# Designing a minibinder against bacterial acyl carrier protein

Target, bacterial acyl carrier protein: MDLEKRVCEIVAEQLGLDISEVTPDKNLMEDLGADSLDVVDLVMAFEDEFGVKISDQDLSKIKTVKDVVEAIRLRS

Starting binder: SYEERLKRQIEGLKFKLYKLAMGLKREVHATGDPKVTKRFEDLAAAIRAADKEFEKGPTEELKRKLEDLVEKYQQ

Structure prediction before any mutation:
């Protein structure tokens, strides 16, 4: 499974975006329009999908889609 | 600059609130306790209000509101 691709798909689905708008360098809040609760929901969706637990420290570092991918990779 | 420093401080406080909200939401899922559910819903409403206020730019008033929220929900 391509982790990066699957993360982008989940982001697009959760935020109601076309998949073409979601690339790893995009900032969840600044570029893709996520609000704070969207971020909470996204993280929970990632944890459910990938069977991982994203720590409080990881969460504080997450700004871009790529940051999410990296956090999941470190926990899997 | 002063404004950039204030913005970063507010962003840091918002991430603390994200962590608190995630903890509460996980507890709601685990227990179904209506008191925990209401506590989460109140925090979520406060976060949404803070997001709207932050769209207008960082202010010292917003920073203080977020500090108070963090204190209230860290218990």
């Amino acid at each position: 499974m391509d982790l990066e691709k699957r993360v982008c798909e989940i982001v697009a689905e959760q935020l109601g975006l076309d998949i073409s708008e979601v690339t790893p360098d995009k900032n969840l809040m600044e570029d893709l329009g996520a609000d704070s609760l969207d971020v909470v929901d996204l993280v929970m969706a990632f944890e459910d999908e990938f069977g991982v637990k994203i720590s409080d420290q990881d969460l504080s570092k997450i700004k871009t889609v790529k940051d999410v991918v990296e956090a999941i990779r470190l926990r899997s | 600059s002063y404004e950039e420093r204030l913005k970063r401080q507010i962003e840091g406080l918002k991430f603390k609130l994200y962590k608190l909200a995630m903890g509460l939401k996980r507890e709601v899922h685990a227990t179904g306790d209506p008191k925990v559910t209401k506590r989460f819903e109140d925090l979520a409403a406060a976060i949404r209000a803070a997001d709207k206020e932050f769209e207008k730019g960082p202010t010292e008033e917003l920073k203080r509101k977020l500090e108070d929220l963090v204190e209230k929900y860290q218990q």

Every structure and outcome here is a computed prediction, and none is a laboratory measurement.

## Around the target's Ser36 and Asp41

Trial 1. With the starting binder as the template, or best design so far, what does p.Lys25Ser do?

Result: The replacement is expected to reduce affinity. Lys25, on binder helix 1, forms a salt bridge with target Asp41 and lies against target Met44. Serine is short and uncharged, probably unable to do either job, and the variant cannot be placed reliably on the target.

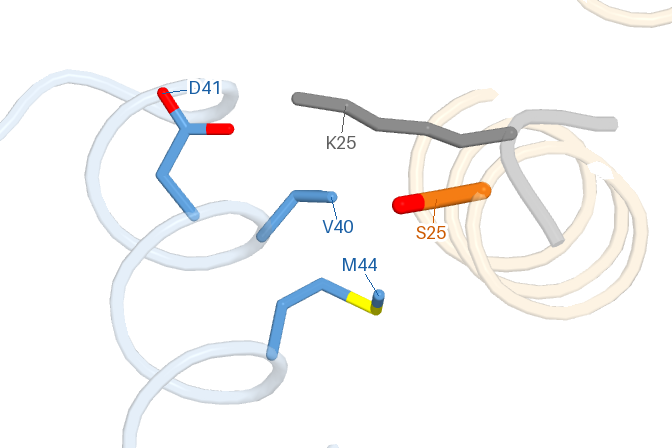
Binder p.Lys25Ser near target Val40, Asp41 and Met44, with the old side chain gray, the new one orange and target residues blue. Here and below, any dashes link polar atoms that lie close in one sampled model; some don't hold up in repeat predictions, and the text doesn't count them.

Trial 2. How does p.Asp51Arg, on binder helix 2, fare?

Result: It is predicted to destabilize the complex. Binder Asp51 hydrogen-bonds to target Ser36, including its backbone. Arginine is longer and donates hydrogen bonds where aspartate accepts them, which may explain why the binding arrangement becomes uncertain.

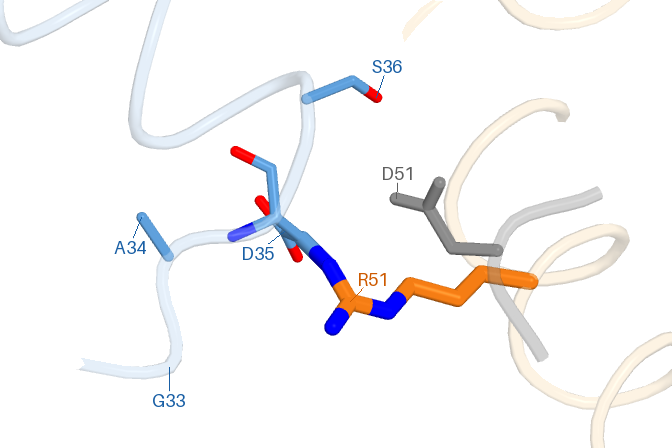
Binder p.Asp51Arg near target Asp35 and Ser36.

Trial 3. What follows from p.Lys25Met?

Result: This is computed to be unfavorable, with no dependable docking. Methionine could in principle preserve lysine's contact with target Met44, but it cannot form a salt bridge with target Asp41. Together with the serine trial, this suggests that the charge matters.

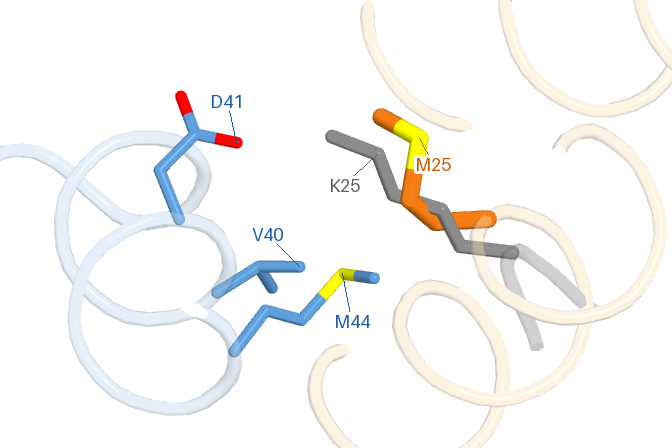
Binder p.Lys25Met near target Asp41 and Met44.

## From the target's Glu47 and Asp56 to Ser36 and Leu37

Trial 4. What is the effect of p.Lys19Arg + p.Arg26Asp on binder helix 1?

Result: Predicted affinity is about unchanged, so the template stays. Binder Lys19 rests against target Asp56, whereas arginine forms salt bridges with target Glu47 and Asp56 and hydrogen-bonds to the target's Ile54 backbone. Meanwhile binder position 26 loses its own bridge to Glu47 and only grazes target Met44. Gain and loss may cancel.

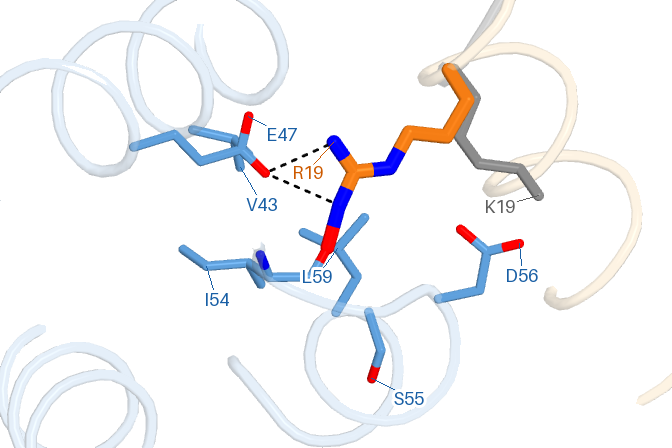
Binder p.Lys19Arg near target Glu47, Ile54 and Asp56, with the old binder laid onto the new pose.

Trial 5. How does the complex respond to p.Tyr18His?

Result: Affinity is expected to fall. Tyr18, on binder helix 1, sits against target Ser36 and hydrogen-bonds to it. Histidine's smaller ring may not reach as far, and the variant has no well-defined position on the target.

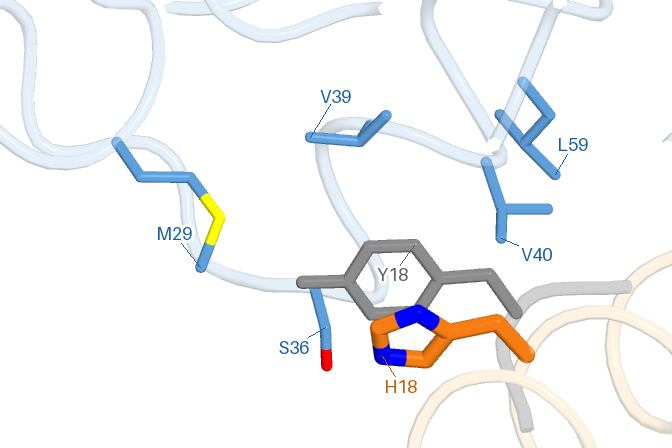
Binder p.Tyr18His near target Ser36, Val39 and Val40.

Trial 6. What about p.Lys14Phe + p.Lys19Arg?

Result: The pair is computed to be roughly neutral and is not kept. On binder helix 1, Lys14 only brushes target Ser36, and phenylalanine finds no lasting partner. Binder Arg19 again engages target Glu47, Asp56 and Ile54, while binder Asp51 loses its bond to the Ser36 backbone. Added salt bridges evidently do not guarantee a net gain.

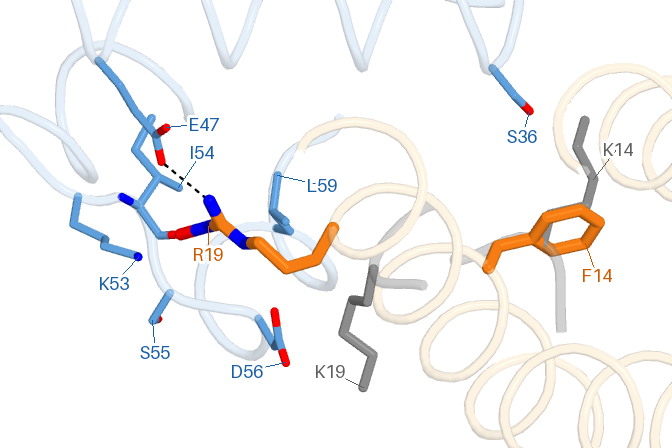
Binder p.Lys14Phe + p.Lys19Arg with target Ser36, Glu47, Ile54 and Asp56.

Trial 7. What happens with p.Arg48His?

Result: The replacement is predicted to destabilize the complex. Arg48, on binder helix 2, lies against target Leu37. With histidine the docking is uncertain, perhaps because a short, mostly neutral ring offers neither arginine's reach nor its attraction to an acidic target.

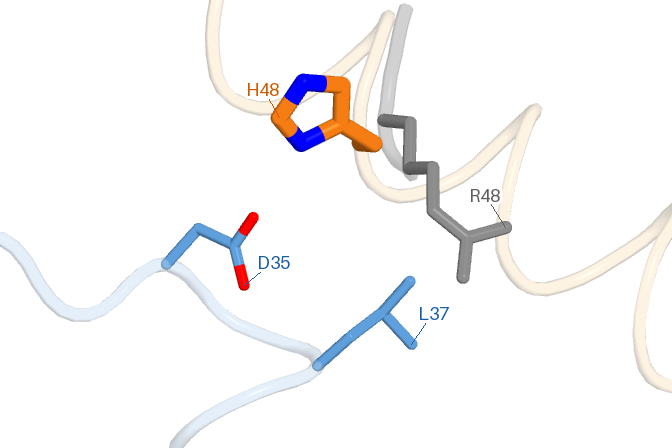
Binder p.Arg48His near target Asp35 and Leu37.

Trial 8. How does p.Asp51Thr compare with the template?

Result: It is computed to be unfavorable, and no trustworthy arrangement emerges. Threonine is small and polar, so bulk alone is unlikely to explain this position's sensitivity. Aspartate's carboxylate seems the better hydrogen-bond partner for target Ser36.

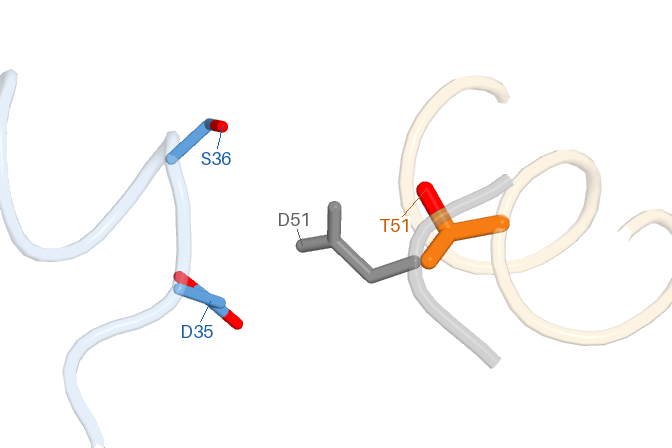
Binder p.Asp51Thr near target Asp35 and Ser36.

Trial 9. What does p.Glu11Asp + p.Met22His do on binder helix 1?

Result: The pair is expected to reduce affinity. Binder Glu11 hardly reaches target Lys63, while binder Met22 covers target Val40 and Val43. Polar histidine plausibly suits those valines poorly, but the variant's placement is unreliable and neither replacement is tested alone.

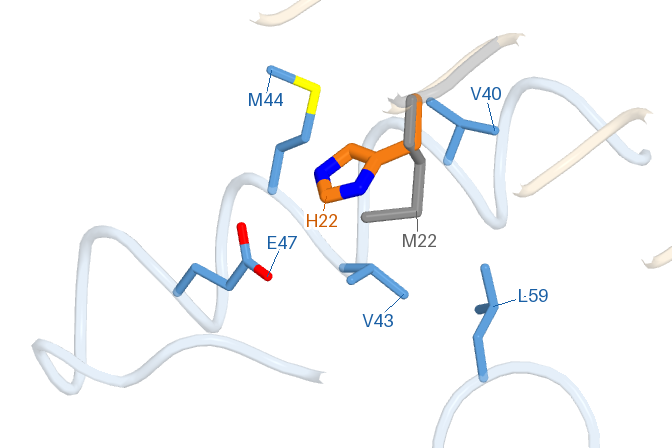
Binder p.Met22His near target Val40, Val43 and Met44, with the variant laid onto the earlier design's pose.

## The target's Leu37, Val40 and Met44

Trial 10. What comes of p.Ala21Phe + p.Lys65Asp?

Result: The pair is expected to enhance affinity greatly, and this design becomes the template. On binder helix 1, Ala21 scarcely meets target Val40, whereas phenylalanine spreads across target Leu37, Val40 and Asp41. Position 65, on binder helix 3, has no persistent target contact before or after. The ring is therefore the likelier cause, though no trial isolates it.

Nearby contacts shift too. Binder Tyr18 gains target Leu37, and binder Arg48 gains a salt bridge to target Asp38. The binder's Met22, Ala44 and Asp51 draw back from the target's Val43, Leu37 and Ser36 backbone, respectively.

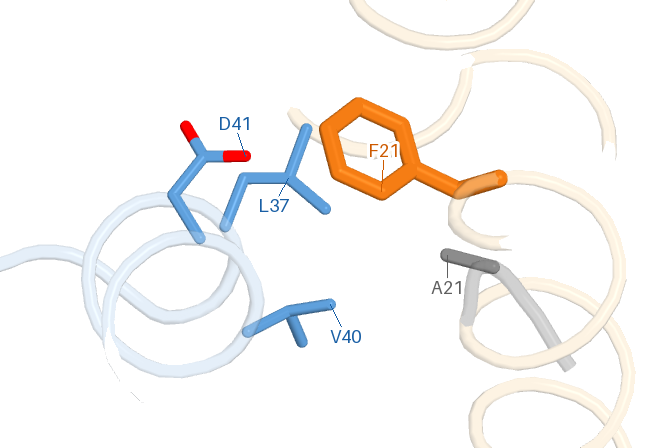
Binder p.Ala21Phe near target Leu37, Val40 and Asp41.

Trial 11. On this template, how does p.Ala44Gly fare?

Result: It is predicted to destabilize the complex. Either residue at this site on binder helix 2 only skims target Leu37, but binder Phe21 loses contact with target Asp41. The effect may be indirect, since glycine tends to loosen helices.

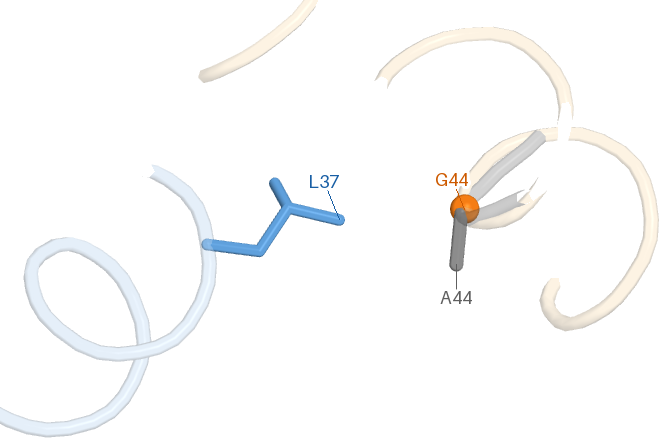
Binder p.Ala44Gly near target Leu37.

Trial 12. What is the effect of p.Met22Arg?

Result: The change is computed to be unfavorable. Arginine keeps methionine's contacts with target Val40 and Met44 and adds salt bridges to target Glu47 and Asp56, but binder Phe15 parts from target Leu59. That loss, or the cost of putting a charge beside nonpolar surface, may outweigh the bridges.

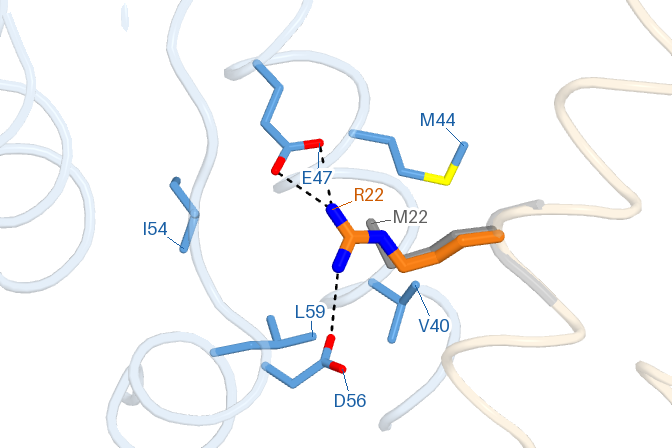
Binder p.Met22Arg near target Val40, Met44, Glu47 and Asp56.

Trial 13. What follows from p.Ile47Met on binder helix 2?

Result: Affinity is expected to drop sharply. Both side chains touch target Leu37, yet the surroundings rearrange. The binder's Tyr18 trades target Leu37 for Val39, its Phe21 leaves target Asp41, and its Arg48 loses a salt bridge to target Asp35. Binder Met22 and Ala44 regain target Val43 and Leu37, respectively. Branched isoleucine may hold a fit that flexible methionine cannot.

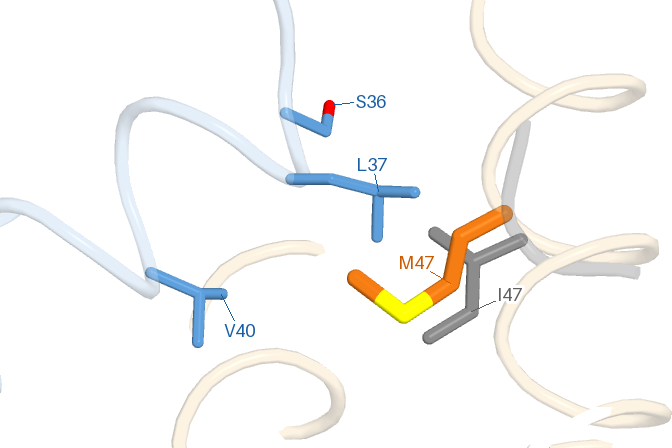
Binder p.Ile47Met near target Ser36, Leu37 and Val40.

## The target's Asp56, Asp41 and the surface around them

Trial 14. How does p.Lys19Glu + p.Arg26Phe turn out?

Result: It is predicted to destabilize the complex severely. In the template, binder Lys19 and Arg26 form salt bridges with target Asp56 and Glu47, respectively. Glutamate now puts negative charge beside Asp56, and phenylalanine makes no sustained contact. Binder positions 25 and 26 both lose target Met44. Poorer charge matching is a likely contributor, even though Arg26's proximity to the positive target Lys53 also disappears.

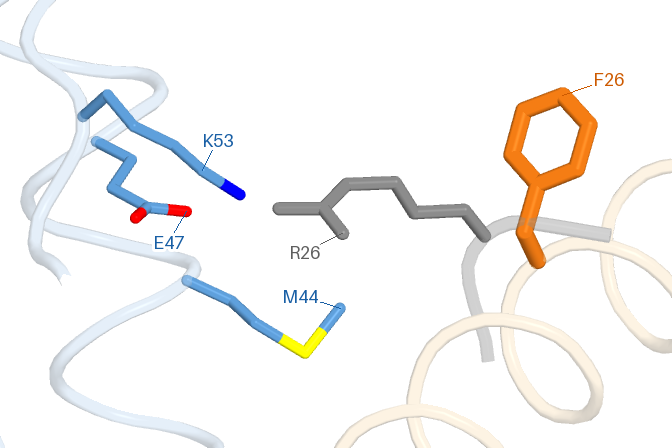
Binder p.Arg26Phe with target Met44, Glu47 and Lys53.

Trial 15. And p.Lys19Tyr + p.Ile47Asn?

Result: This pair is computed to be highly unfavorable, leaving the binding geometry unresolved. Tyrosine removes the charge that pairs with target Asp56, and asparagine puts a polar amide where isoleucine meets target Leu37. Either or both could be responsible.

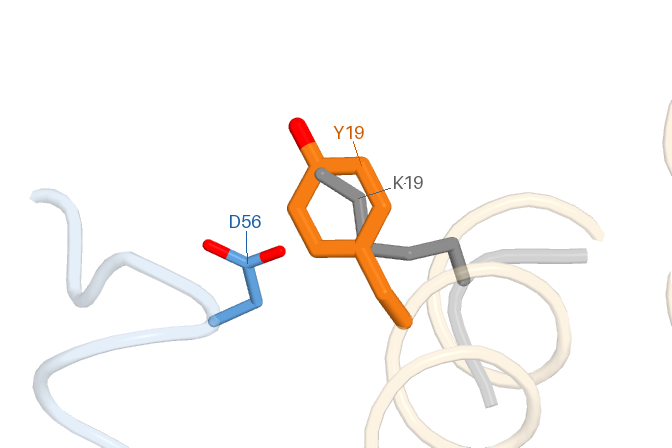
Binder p.Lys19Tyr with target Asp56.

Trial 16. What does p.Phe21Tyr do?

Result: It is predicted to stabilize the complex and is carried into the template. The ring still covers target Leu37, Val40 and Asp41, and the added hydroxyl hydrogen-bonds to Asp41. The gain probably comes from adding a polar bond without sacrificing nonpolar contact.

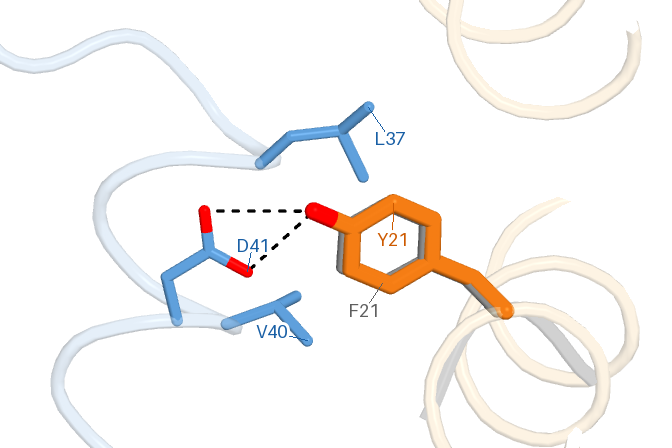
Binder p.Phe21Tyr near target Leu37, Val40 and Asp41.

Trial 17. How does p.Met22Val + p.Arg26Trp compare?

Result: The pair is expected to reduce affinity. Both binder positions still touch target Met44, but the shorter valine misses target Val40, and tryptophan forfeits arginine's salt bridges to target Glu47 and Asp48. Binder Lys19 also stops resting against target Asp56. The share of each replacement is unknown.

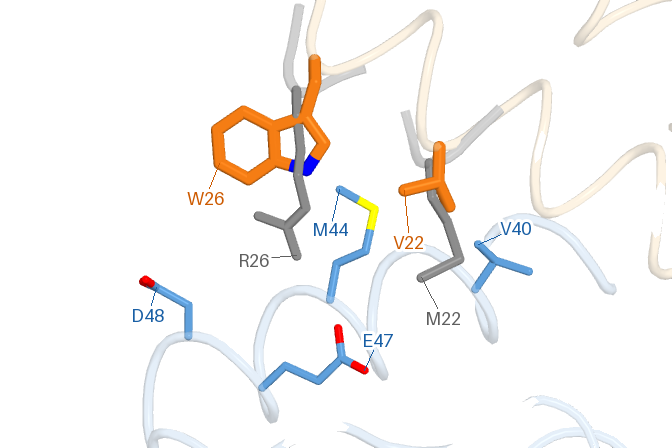
Binder p.Met22Val + p.Arg26Trp near target Val40, Met44, Glu47 and Asp48.

Trial 18. What happens with p.Lys19Trp?

Result: The replacement is computed to be unfavorable. Tryptophan lies against target Asp56 as lysine does, but offers a neutral hydrogen bond in place of the salt bridge. This suggests a preference for positive charge, consistent with the earlier pairs containing arginine, glutamate or tyrosine here.

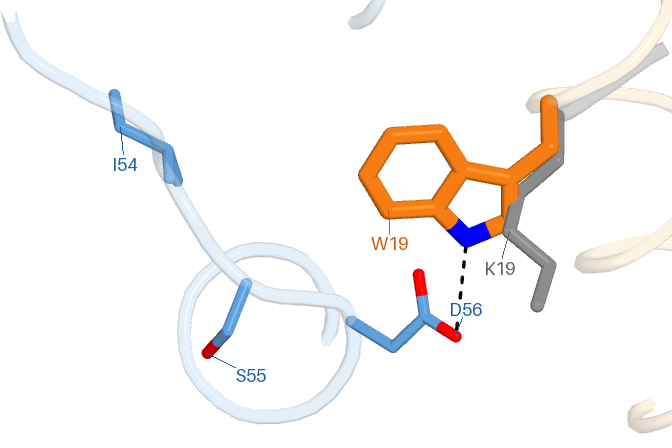
Binder p.Lys19Trp near target Ile54, Ser55 and Asp56.

Trial 19. What is the effect of p.Tyr21Arg + p.Asp51His?

Result: A large loss of affinity is expected, and the variant settles into no credible position. Arginine might pair with target Asp41, but lacks the ring that covers target Leu37 and Val40. Histidine removes the carboxylate that bonds to target Ser36. Both losses may contribute.

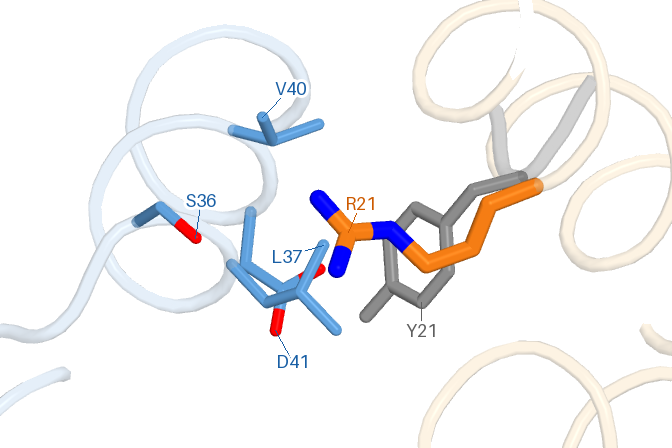
Binder p.Tyr21Arg near target Leu37, Val40 and Asp41, with the variant laid onto the earlier design's pose.

## The whole interface

The best design comes from trial 16 and carries p.Ala21Tyr + p.Lys65Asp relative to the start. It is computed to be far more favorable than the starting binder, and its interface is predicted with confidence.

Final binder: SYEERLKRQIEGLKFKLYKLYMGLKREVHATGDPKVTKRFEDLAAAIRAADKEFEKGPTEELKRDLEDLVEKYQQ

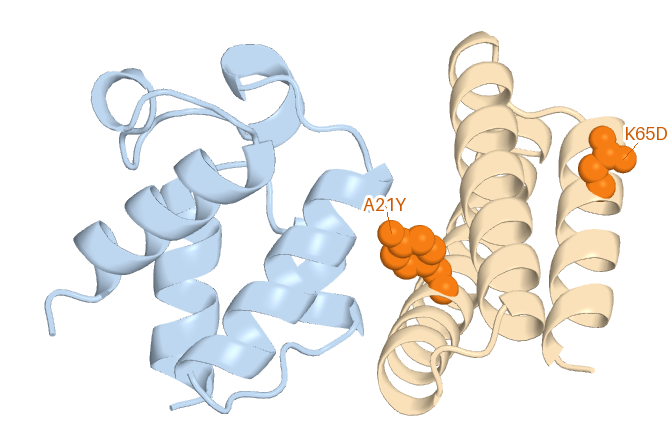
The final complex, with the target pale blue, the binder pale orange and side chains that differ from the start as orange spheres.

The predictions favor a binder that covers the target's nonpolar Leu37, Val40 and Met44. An aromatic ring suits binder position 21, especially tyrosine, which also bonds to target Asp41. Binder Tyr18, Met22 and branched Ile47 complete this cover, while binder Phe15, never replaced, meets target Leu59 and Ser60.

Around that patch, they favor long, positive side chains: binder Lys19 for target Asp56, binder Lys25 for target Asp41, binder Arg26 for target Glu47 and Asp48, and binder Arg48 for target Asp35 and Asp38. Binder position 51 instead prefers aspartate, hydrogen-bonded to target Ser36.

In the binder, the predictions argue against removing these charges, shrinking the ring at 18, placing glycine at 44, exchanging isoleucine at 47 even for nonpolar methionine, or putting arginine at 22 despite the salt bridges it adds.